# Editing a minibinder against a YbhB/YbcL family protein

The target is a YbhB/YbcL family Raf kinase inhibitor-like protein from Streptacidiphilus.

Target sequence: MHRTTVRTAALVAPLLALAGCGSSSAPAQSSTPAAITLTSSAFADSQTIPTQYTCSGTGTIPPLSWTGVPKDTAWLALYMEDTSAADLTHWYTVEIPAGTTGVTEGQQPQGHIVTTYLPPCPEGGTEDDYVFTVYALPKGYSPTKIGKVIAFDPTGLHAHAIGEGTLTGTFYRKP

Starting design: MTPEELIERLEEEFPDLFQPDNEFIVIKKGDGWEIQGKGVSKERLKNAVKQVAPDDDLKIIYED

Predicted structure:
Amino acid sequence: MHRTTVRTAALVAPLLALAGCGSSSAPAQSSTPAAITLTSSAFADSQTIPTQYTCSGTGTIPPLSWTGVPKDTAWLALYMEDTSAADLTHWYTVEIPAGTTGVTEGQQPQGHIVTTYLPPCPEGGTEDDYVFTVYALPKGYSPTKIGKVIAFDPTGLHAHAIGEGTLTGTFYRKP
Amino acid sequence: MTPEELIERLEEEFPDLFQPDNEFIVIKKGDGWEIQGKGVSKERLKNAVKQVAPDDDLKIIYED
Repeated sequence: MHRTTVRTAALVAPLLALAGCGSSSAPAQSSTPAAITLTSSAFADSQTIPTQYTCSGTGTIPPLSWTGVPKDTAWLALYMEDTSAADLTHWYTVEIPAGTTGVTEGQQPQGHIVTTYLPPCPEGGTEDDYVFTVYALPKGYSPTKIGKVIAFDPTGLHAHAIGEGTLTGTFYRKP
Repeated sequence: MTPEELIERLEEEFPDLFQPDNEFIVIKKGDGWEIQGKGVSKERLKNAVKQVAPDDDLKIIYED
């Protein structure tokens, strides 16, 4: 009578799964500009620009105010365009002191005035949108100049800005 | 062409546009240019830019 005790050694080699680490790269910090709050005491965002600031009135420079300029700001740019008329430039001032908080009604901004205020003046019977932008620019970014000639690319301001704020006004011009 | 390249080409080809009292700006607008001038003839600016950037769309606006 043979008691056969068969001990079957099961060769179980569990493959140690190496935890596959896809290292998530630390997210590259995008140079998204800080939000500047740009306002006017004369009109609210997306509202009508009063006629006194337009070609239908005296064309007076509107009052502007802003807050939230980043502390590392070297200078400010003020830019205005008609986005309903192929982004026509209506106002452009550079080298505004970083401590500046607005534009007084009827007064030119501090800094280098590149384009004086051109009042809203859409084609008769039309309403256009006018976008005012304040850009905060870092040290080492400057407008390209040869004498009194300035080279300007609006997308360059946006791409280099460390702070940005917008205000939109509308104006309907009677036929 | 960049705005910097445009004004460098304009200064090279049309140096008389860069007299000390002449002011103008060259503004990139998509595939074209907006140019605003003070004390410079619109016709001279138009002709100069067409010579150095013949393939680009051109808009010229003067300050009042």

The 64-residue binder lays its first strand along a target strand, with backbone hydrogen bonds from binder Phe24, Val26 and Lys28 to target Ile150 and Phe152. Its first helix and the following loop cover target Ile146, Val149 and Ala151, while binder Lys29, Glu34 and Gln36 make polar contacts around target Thr89.

All structures and changes in binding described here are computed, not measured. Each mutant is built on and compared with the template, the best design so far. Edits always refer to binder residues.

## Ile27Arg

Problem: What does arginine do at position 27, in the first strand?

Solution: Ile27Arg reduces predicted binding. Isoleucine rests against target Thr89, Phe152 and Pro154, whereas the mutant cannot be placed reliably. A long, charged side chain probably suits this largely nonpolar patch poorly.

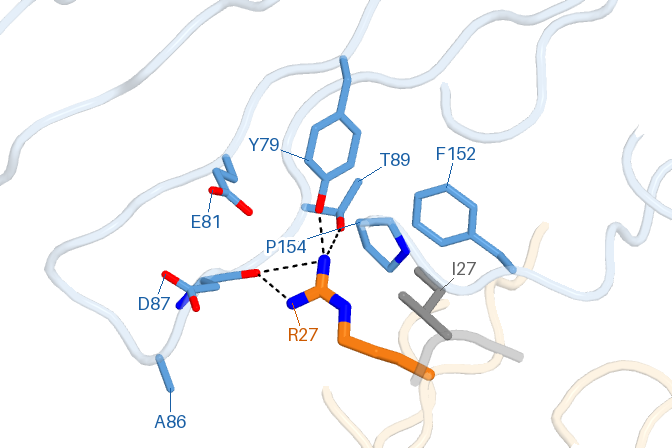
Ile27Arg near target Thr89, Phe152 and Pro154, with the old side chain gray, the new one orange and target residues blue. These views use one predicted model apiece and draw its polar contacts as dashes; the text follows the consensus of the predictions, so the two can differ.

## Lys28Ala

Problem: How does the next strand position respond to alanine?

Solution: Lys28Ala is predicted to be damaging, and the binding pose becomes uncertain. Alanine could keep the backbone hydrogen bond to target Phe152, so the cost may lie in losing lysine's contact with the oppositely charged target Asp153.

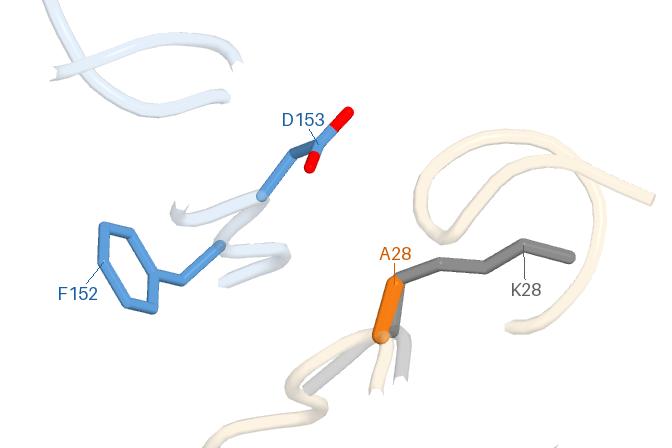
Lys28Ala beside target Phe152 and Asp153.

## Phe18Tyr and Asn22Trp

Problem: What follows from two larger side chains in the loop?

Solution: With Phe18Tyr and Asn22Trp, predicted binding is weaker. Phe18 lies against target Ile146 and Val149, while Asn22 only grazes target Lys148. No dependable pose emerges for the mutant. Either a hydroxyl on a nonpolar patch or tryptophan's bulk could be responsible.

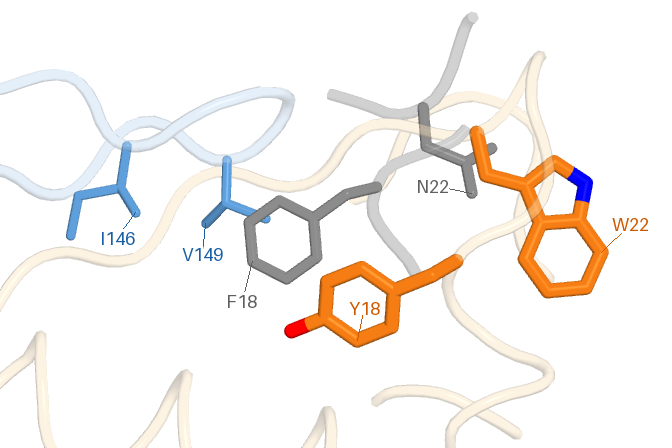
Phe18Tyr and Asn22Trp, with target Ile146 and Val149.

## Phe24Lys and Lys29Asn

Problem: What happens when both ends of the first strand change?

Solution: The Phe24Lys and Lys29Asn mutant is predicted to bind more weakly, with no clear pose. Phe24 covers target Val149. Lys29 forms a salt bridge with target Glu81 and hydrogen bonds with target Tyr79, Thr89 and the Asp87 backbone. One edit puts charge on a nonpolar contact and the other removes a paired charge, so both are suspects.

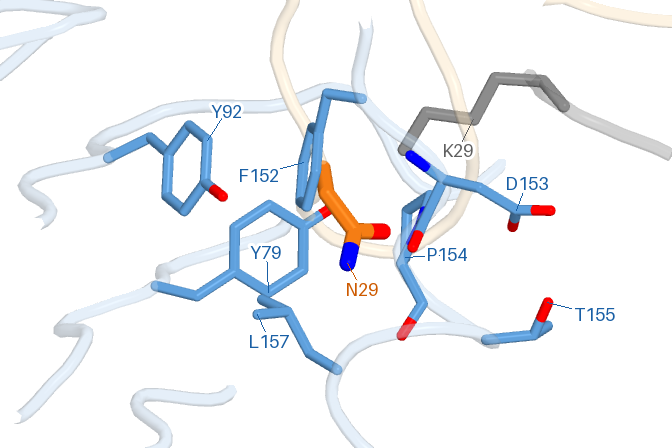
Lys29Asn laid onto the earlier design's pose, near target Tyr79, Phe152 and Pro154.

## Asn22Arg and Ile61Val

Problem: How do edits in the loop and third strand combine?

Solution: Asn22Arg with Ile61Val leaves predicted binding essentially unchanged. Arginine, like asparagine, just brushes target Lys148, and the shorter valine gives up most of the contact with target Leu88. Binder Pro20 gains a backbone hydrogen bond to target Lys148. The starting design remains the template.

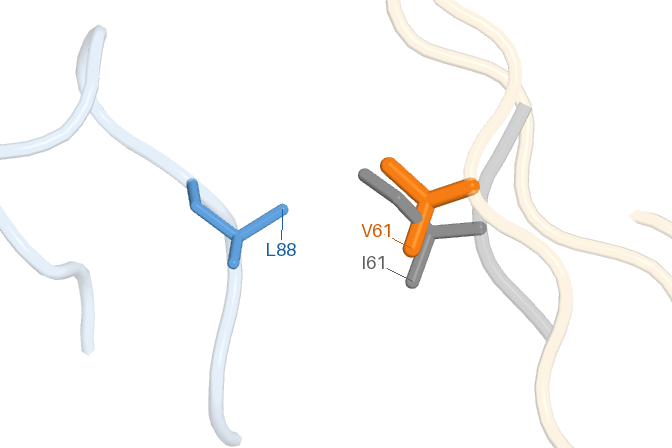
Ile61Val beside target Leu88.

## Ile25Val

Problem: What is the effect of removing one carbon at position 25?

Solution: Ile25Val greatly improves predicted binding and becomes the template. Both side chains contact target Val114 and Ile150. Elsewhere, binder Glu34 gains packing against target Thr89, and binder Gln36 loses its hydrogen bond to target Thr115. These shifts do not explain so large a gain, though valine may fit more comfortably while keeping a branched shape suited to strands.

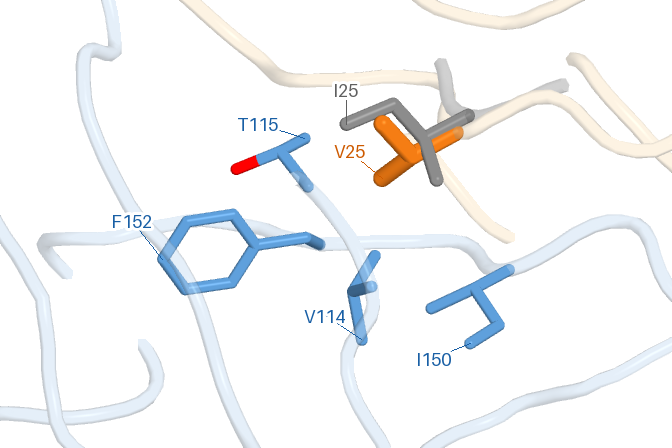
Ile25Val among target Val114, Thr115, Ile150 and Phe152.

## Pro20Met and Lys28Leu

Problem: What do methionine in the loop and leucine in the first strand bring?

Solution: Together, Pro20Met and Lys28Leu make predicted binding much weaker, leaving the pose unresolved. Pro20 hardly reaches target Lys148, but its rigid ring may shape the loop. Leucine, like alanine, offers no positive charge to target Asp153. Either loss could contribute.

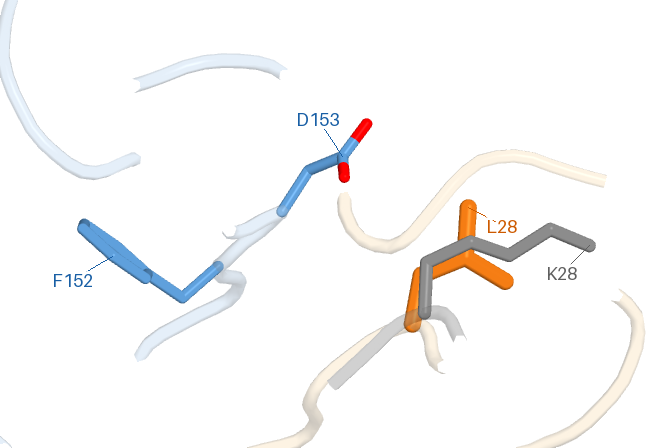
Lys28Leu next to target Phe152 and Asp153.

## Glu11His and Gln36His

Problem: How does histidine fare in the first helix and second strand?

Solution: Predicted binding is stronger with Glu11His and Gln36His, and both enter the template. His11 keeps the contact with target Ile146, perhaps suiting it better than a charged glutamate. Gln36 touches target Thr115 and hydrogen bonds to the target Thr89 backbone; His36 drops that bond and packs against both threonines.

Binder Glu63 now contacts target Thr115 and hydrogen bonds to the side chain and backbone of target Thr116, while binder Glu4 loses its hydrogen bond to target Thr144. Neither edit can be credited alone.

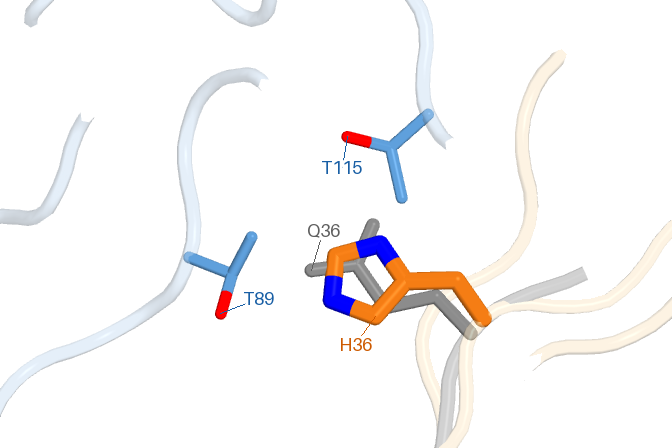
Gln36His with target Thr89 and Thr115.

## Glu4Ala and Phe24Gly

Problem: What comes of smaller residues in the first helix and first strand?

Solution: Glu4Ala with Phe24Gly is predicted to be very damaging. Glu4 sits against target Thr144 and Ala151, whereas alanine only skims Thr144. Gly24 keeps the backbone hydrogen bond to target Ile150 and adds one to target Lys148, but no longer covers target Val149.

Binder Val26 gains contact with target Ala151, yet binder His36 leaves target Thr89, and binder Glu63 loses target Thr115 and the bond to the Thr116 backbone. Lost packing and glycine's flexibility may outweigh the new contacts.

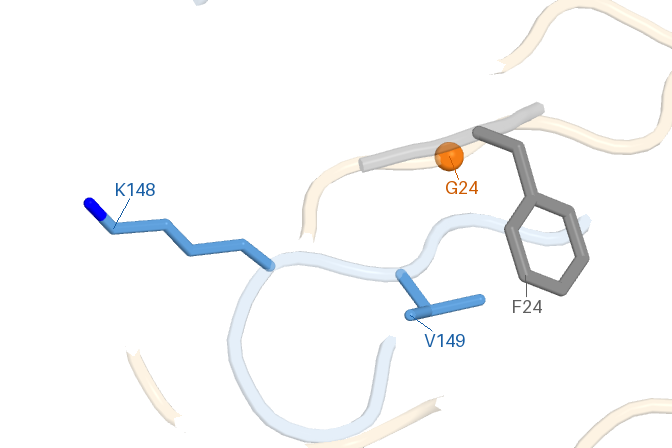
Phe24Gly near target Lys148 and Val149.

## Phe18Val and Lys29Thr

Problem: How do short, branched side chains serve at positions 18 and 29?

Solution: Predicted binding is sharply reduced by Phe18Val and Lys29Thr, and no trustworthy pose is found. Valine offers less surface than phenylalanine to target Ile146 and Val149. Threonine is uncharged and probably too short to reach lysine's partners around target Glu81. Their separate costs are unknown.

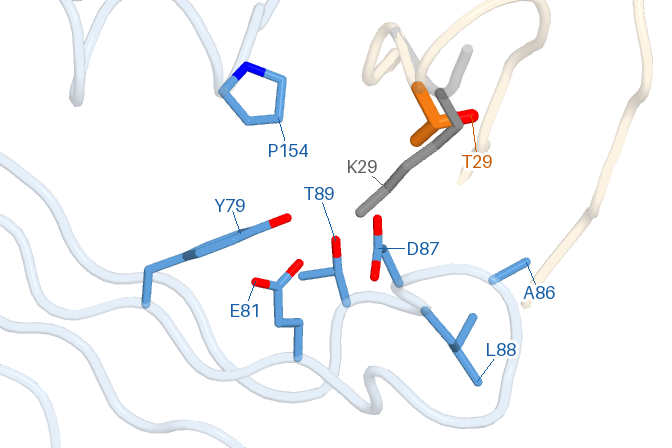
Lys29Thr with target Tyr79, Glu81, Asp87 and Thr89.

## Pro3Ala and Val52Ile

Problem: What does one edit in each helix do?

Solution: Pro3Ala with Val52Ile is predicted to be advantageous, and both are carried forward. Pro3 touches target Ala151, Phe152 and Asp153; alanine keeps only Ala151. Position 52 has no consistent target contact with either side chain, so the contacts do not explain the gain. Alanine might ease the fit of the first helix, or isoleucine might fill out the binder's own fold.

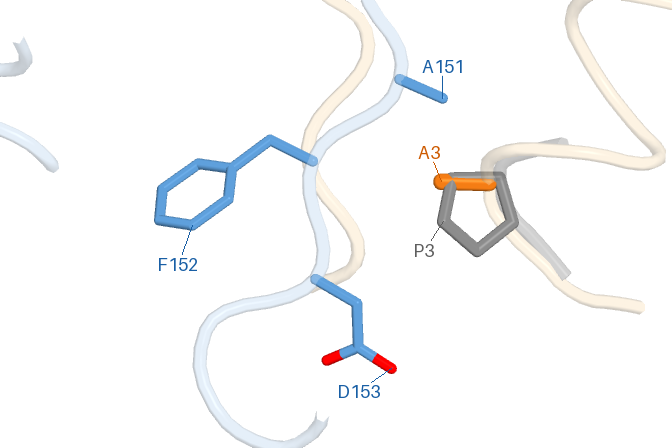
Pro3Ala beside target Ala151, Phe152 and Asp153.

## Phe24Ile and Lys28Asp

Problem: How does the first strand respond to isoleucine at 24 and aspartate at 28?

Solution: The mutant carrying Phe24Ile and Lys28Asp is predicted to bind far more weakly and cannot be positioned with confidence. Isoleucine is nonpolar but lacks the ring that covers target Val149. Aspartate would put a negative charge beside target Asp153. Repulsion there fits the earlier results at position 28, although this pair does not isolate it.

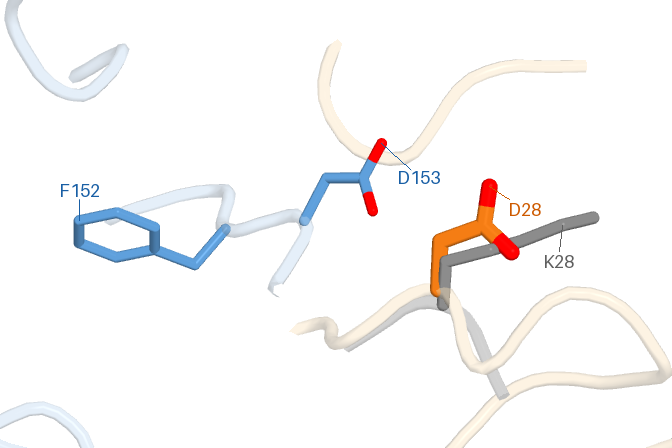
Lys28Asp alongside target Phe152 and Asp153.

## Glu8Leu

Problem: What does leucine do at position 8 of the first helix?

Solution: Glu8Leu is predicted to be tolerated, with no clear gain, and the template keeps Glu8. Glutamate scarcely meets target Ile146, while leucine packs against it. Binder Ile7, His11 and Phe18 already contact that residue, so more cover may add little.

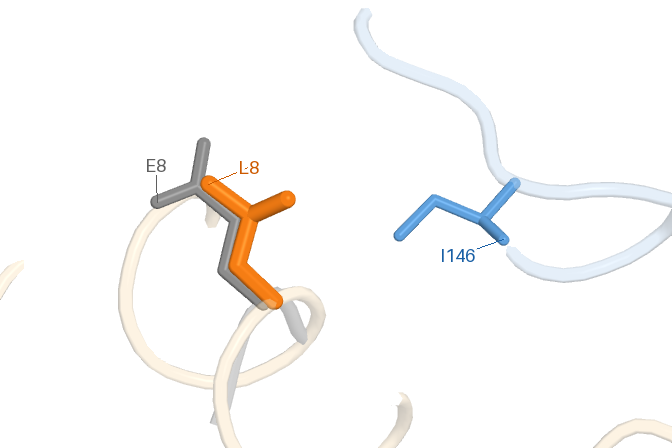
Glu8Leu near target Ile146.

## Phe24Tyr and Glu34Asp

Problem: What results from swapping two strand residues for close relatives?

Solution: Phe24Tyr and Glu34Asp greatly reduce predicted binding. Tyrosine preserves the contact with target Val149 and the backbone bond to target Ile150. Glu34 packs against target Leu88 and Thr89 and hydrogen bonds to the side chain and backbone of Thr89, but aspartate, one carbon shorter, merely grazes Leu88. Lost reach is the likelier cause, though a cost from tyrosine cannot be excluded.

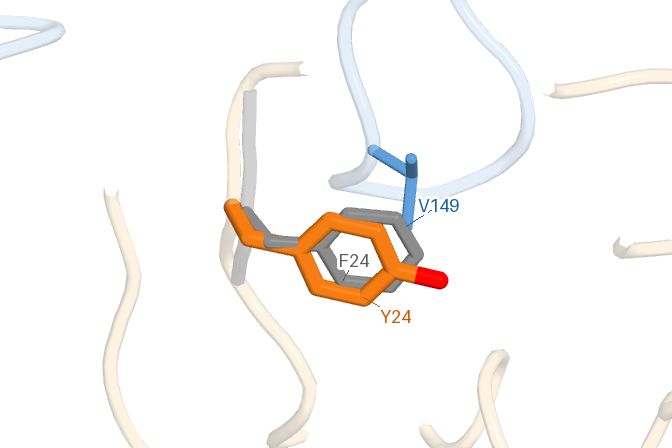
Phe24Tyr beside target Val149.

## Lys29Ala

Problem: What happens when position 29 alone becomes alanine?

Solution: Predicted binding is much weaker with Lys29Ala. The salt bridge to target Glu81 and the hydrogen bonds to target Tyr79, Thr89 and Asp87 all disappear, leaving no lasting contact. This single edit suggests that lysine's length and charge matter, in keeping with the asparagine and threonine mutants.

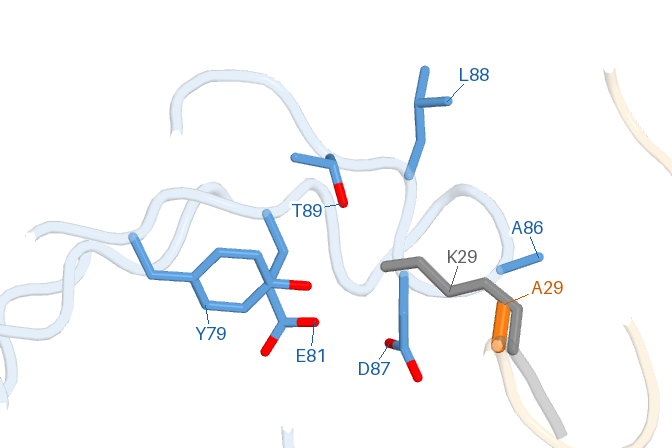
Lys29Ala among target Tyr79, Glu81, Asp87 and Thr89.

## Val25Gly

Problem: What is the effect of removing the side chain at position 25?

Solution: Val25Gly is predicted to be highly damaging. Valine nestles against target Val114 and Ile150, which glycine hardly contacts. Binder Ile27 trades target Phe152 for Tyr92 and Val114, and binder Ile7 gains target Thr144, suggesting a shifted fit. Position 25 seems to have a preferred size, with isoleucine a little too large and glycine too small and flexible.

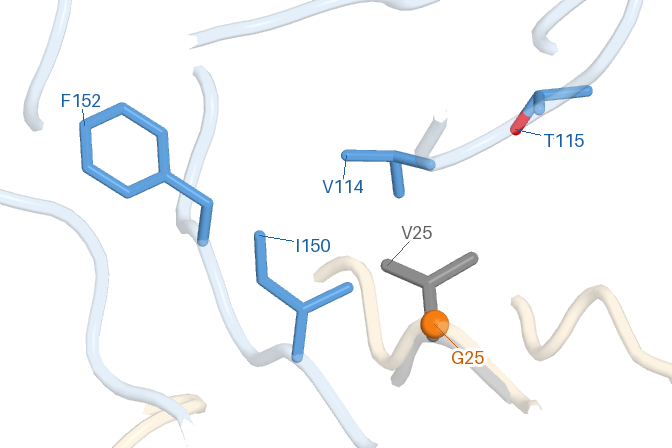
Val25Gly with target Val114, Thr115, Ile150 and Phe152.

## The final design

The best design carries Pro3Ala, Glu11His, Ile25Val, Gln36His and Val52Ile. Its predicted binding is much stronger than that of the starting design, and its interface is modelled with confidence.

Final sequence: MTAEELIERLHEEFPDLFQPDNEFVVIKKGDGWEIHGKGVSKERLKNAVKQIAPDDDLKIIYED

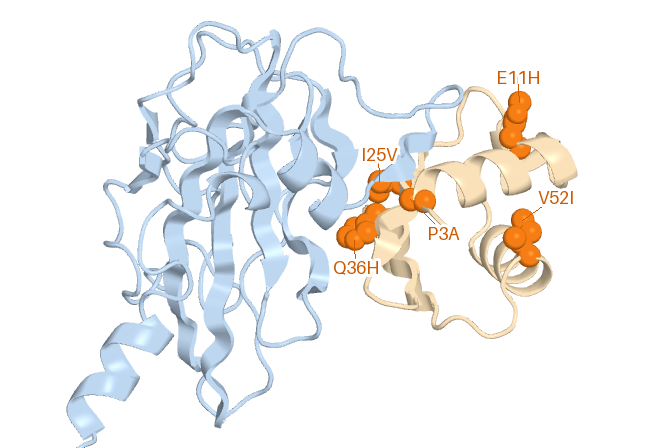
The whole final complex, with the target pale blue, the binder pale orange and side chains that differ from the start as orange spheres.

## What this target wants

The predictions favor a binder strand paired with target Ile150 and Phe152, with valine at 25 against target Val114 and Ile150 and isoleucine at 27 against target Phe152 and Pro154. They also favor lysines at 28 and 29, facing target Asp153 and Glu81, and a glutamate at 34 long enough to reach target Thr89.

Binder Ile7, Phe18 and Phe24 supply nonpolar cover around target Ile146 and Val149, though the two phenylalanines are only changed in paired edits. Histidines at 11 and 36 are favored as a pair, as are Ala3 and Ile52.

The predictions argue against glycine in the paired strand, arginine at 27, loss of either lysine and shortening of Glu34. Extra contact alone, as with Leu8, need not improve predicted binding.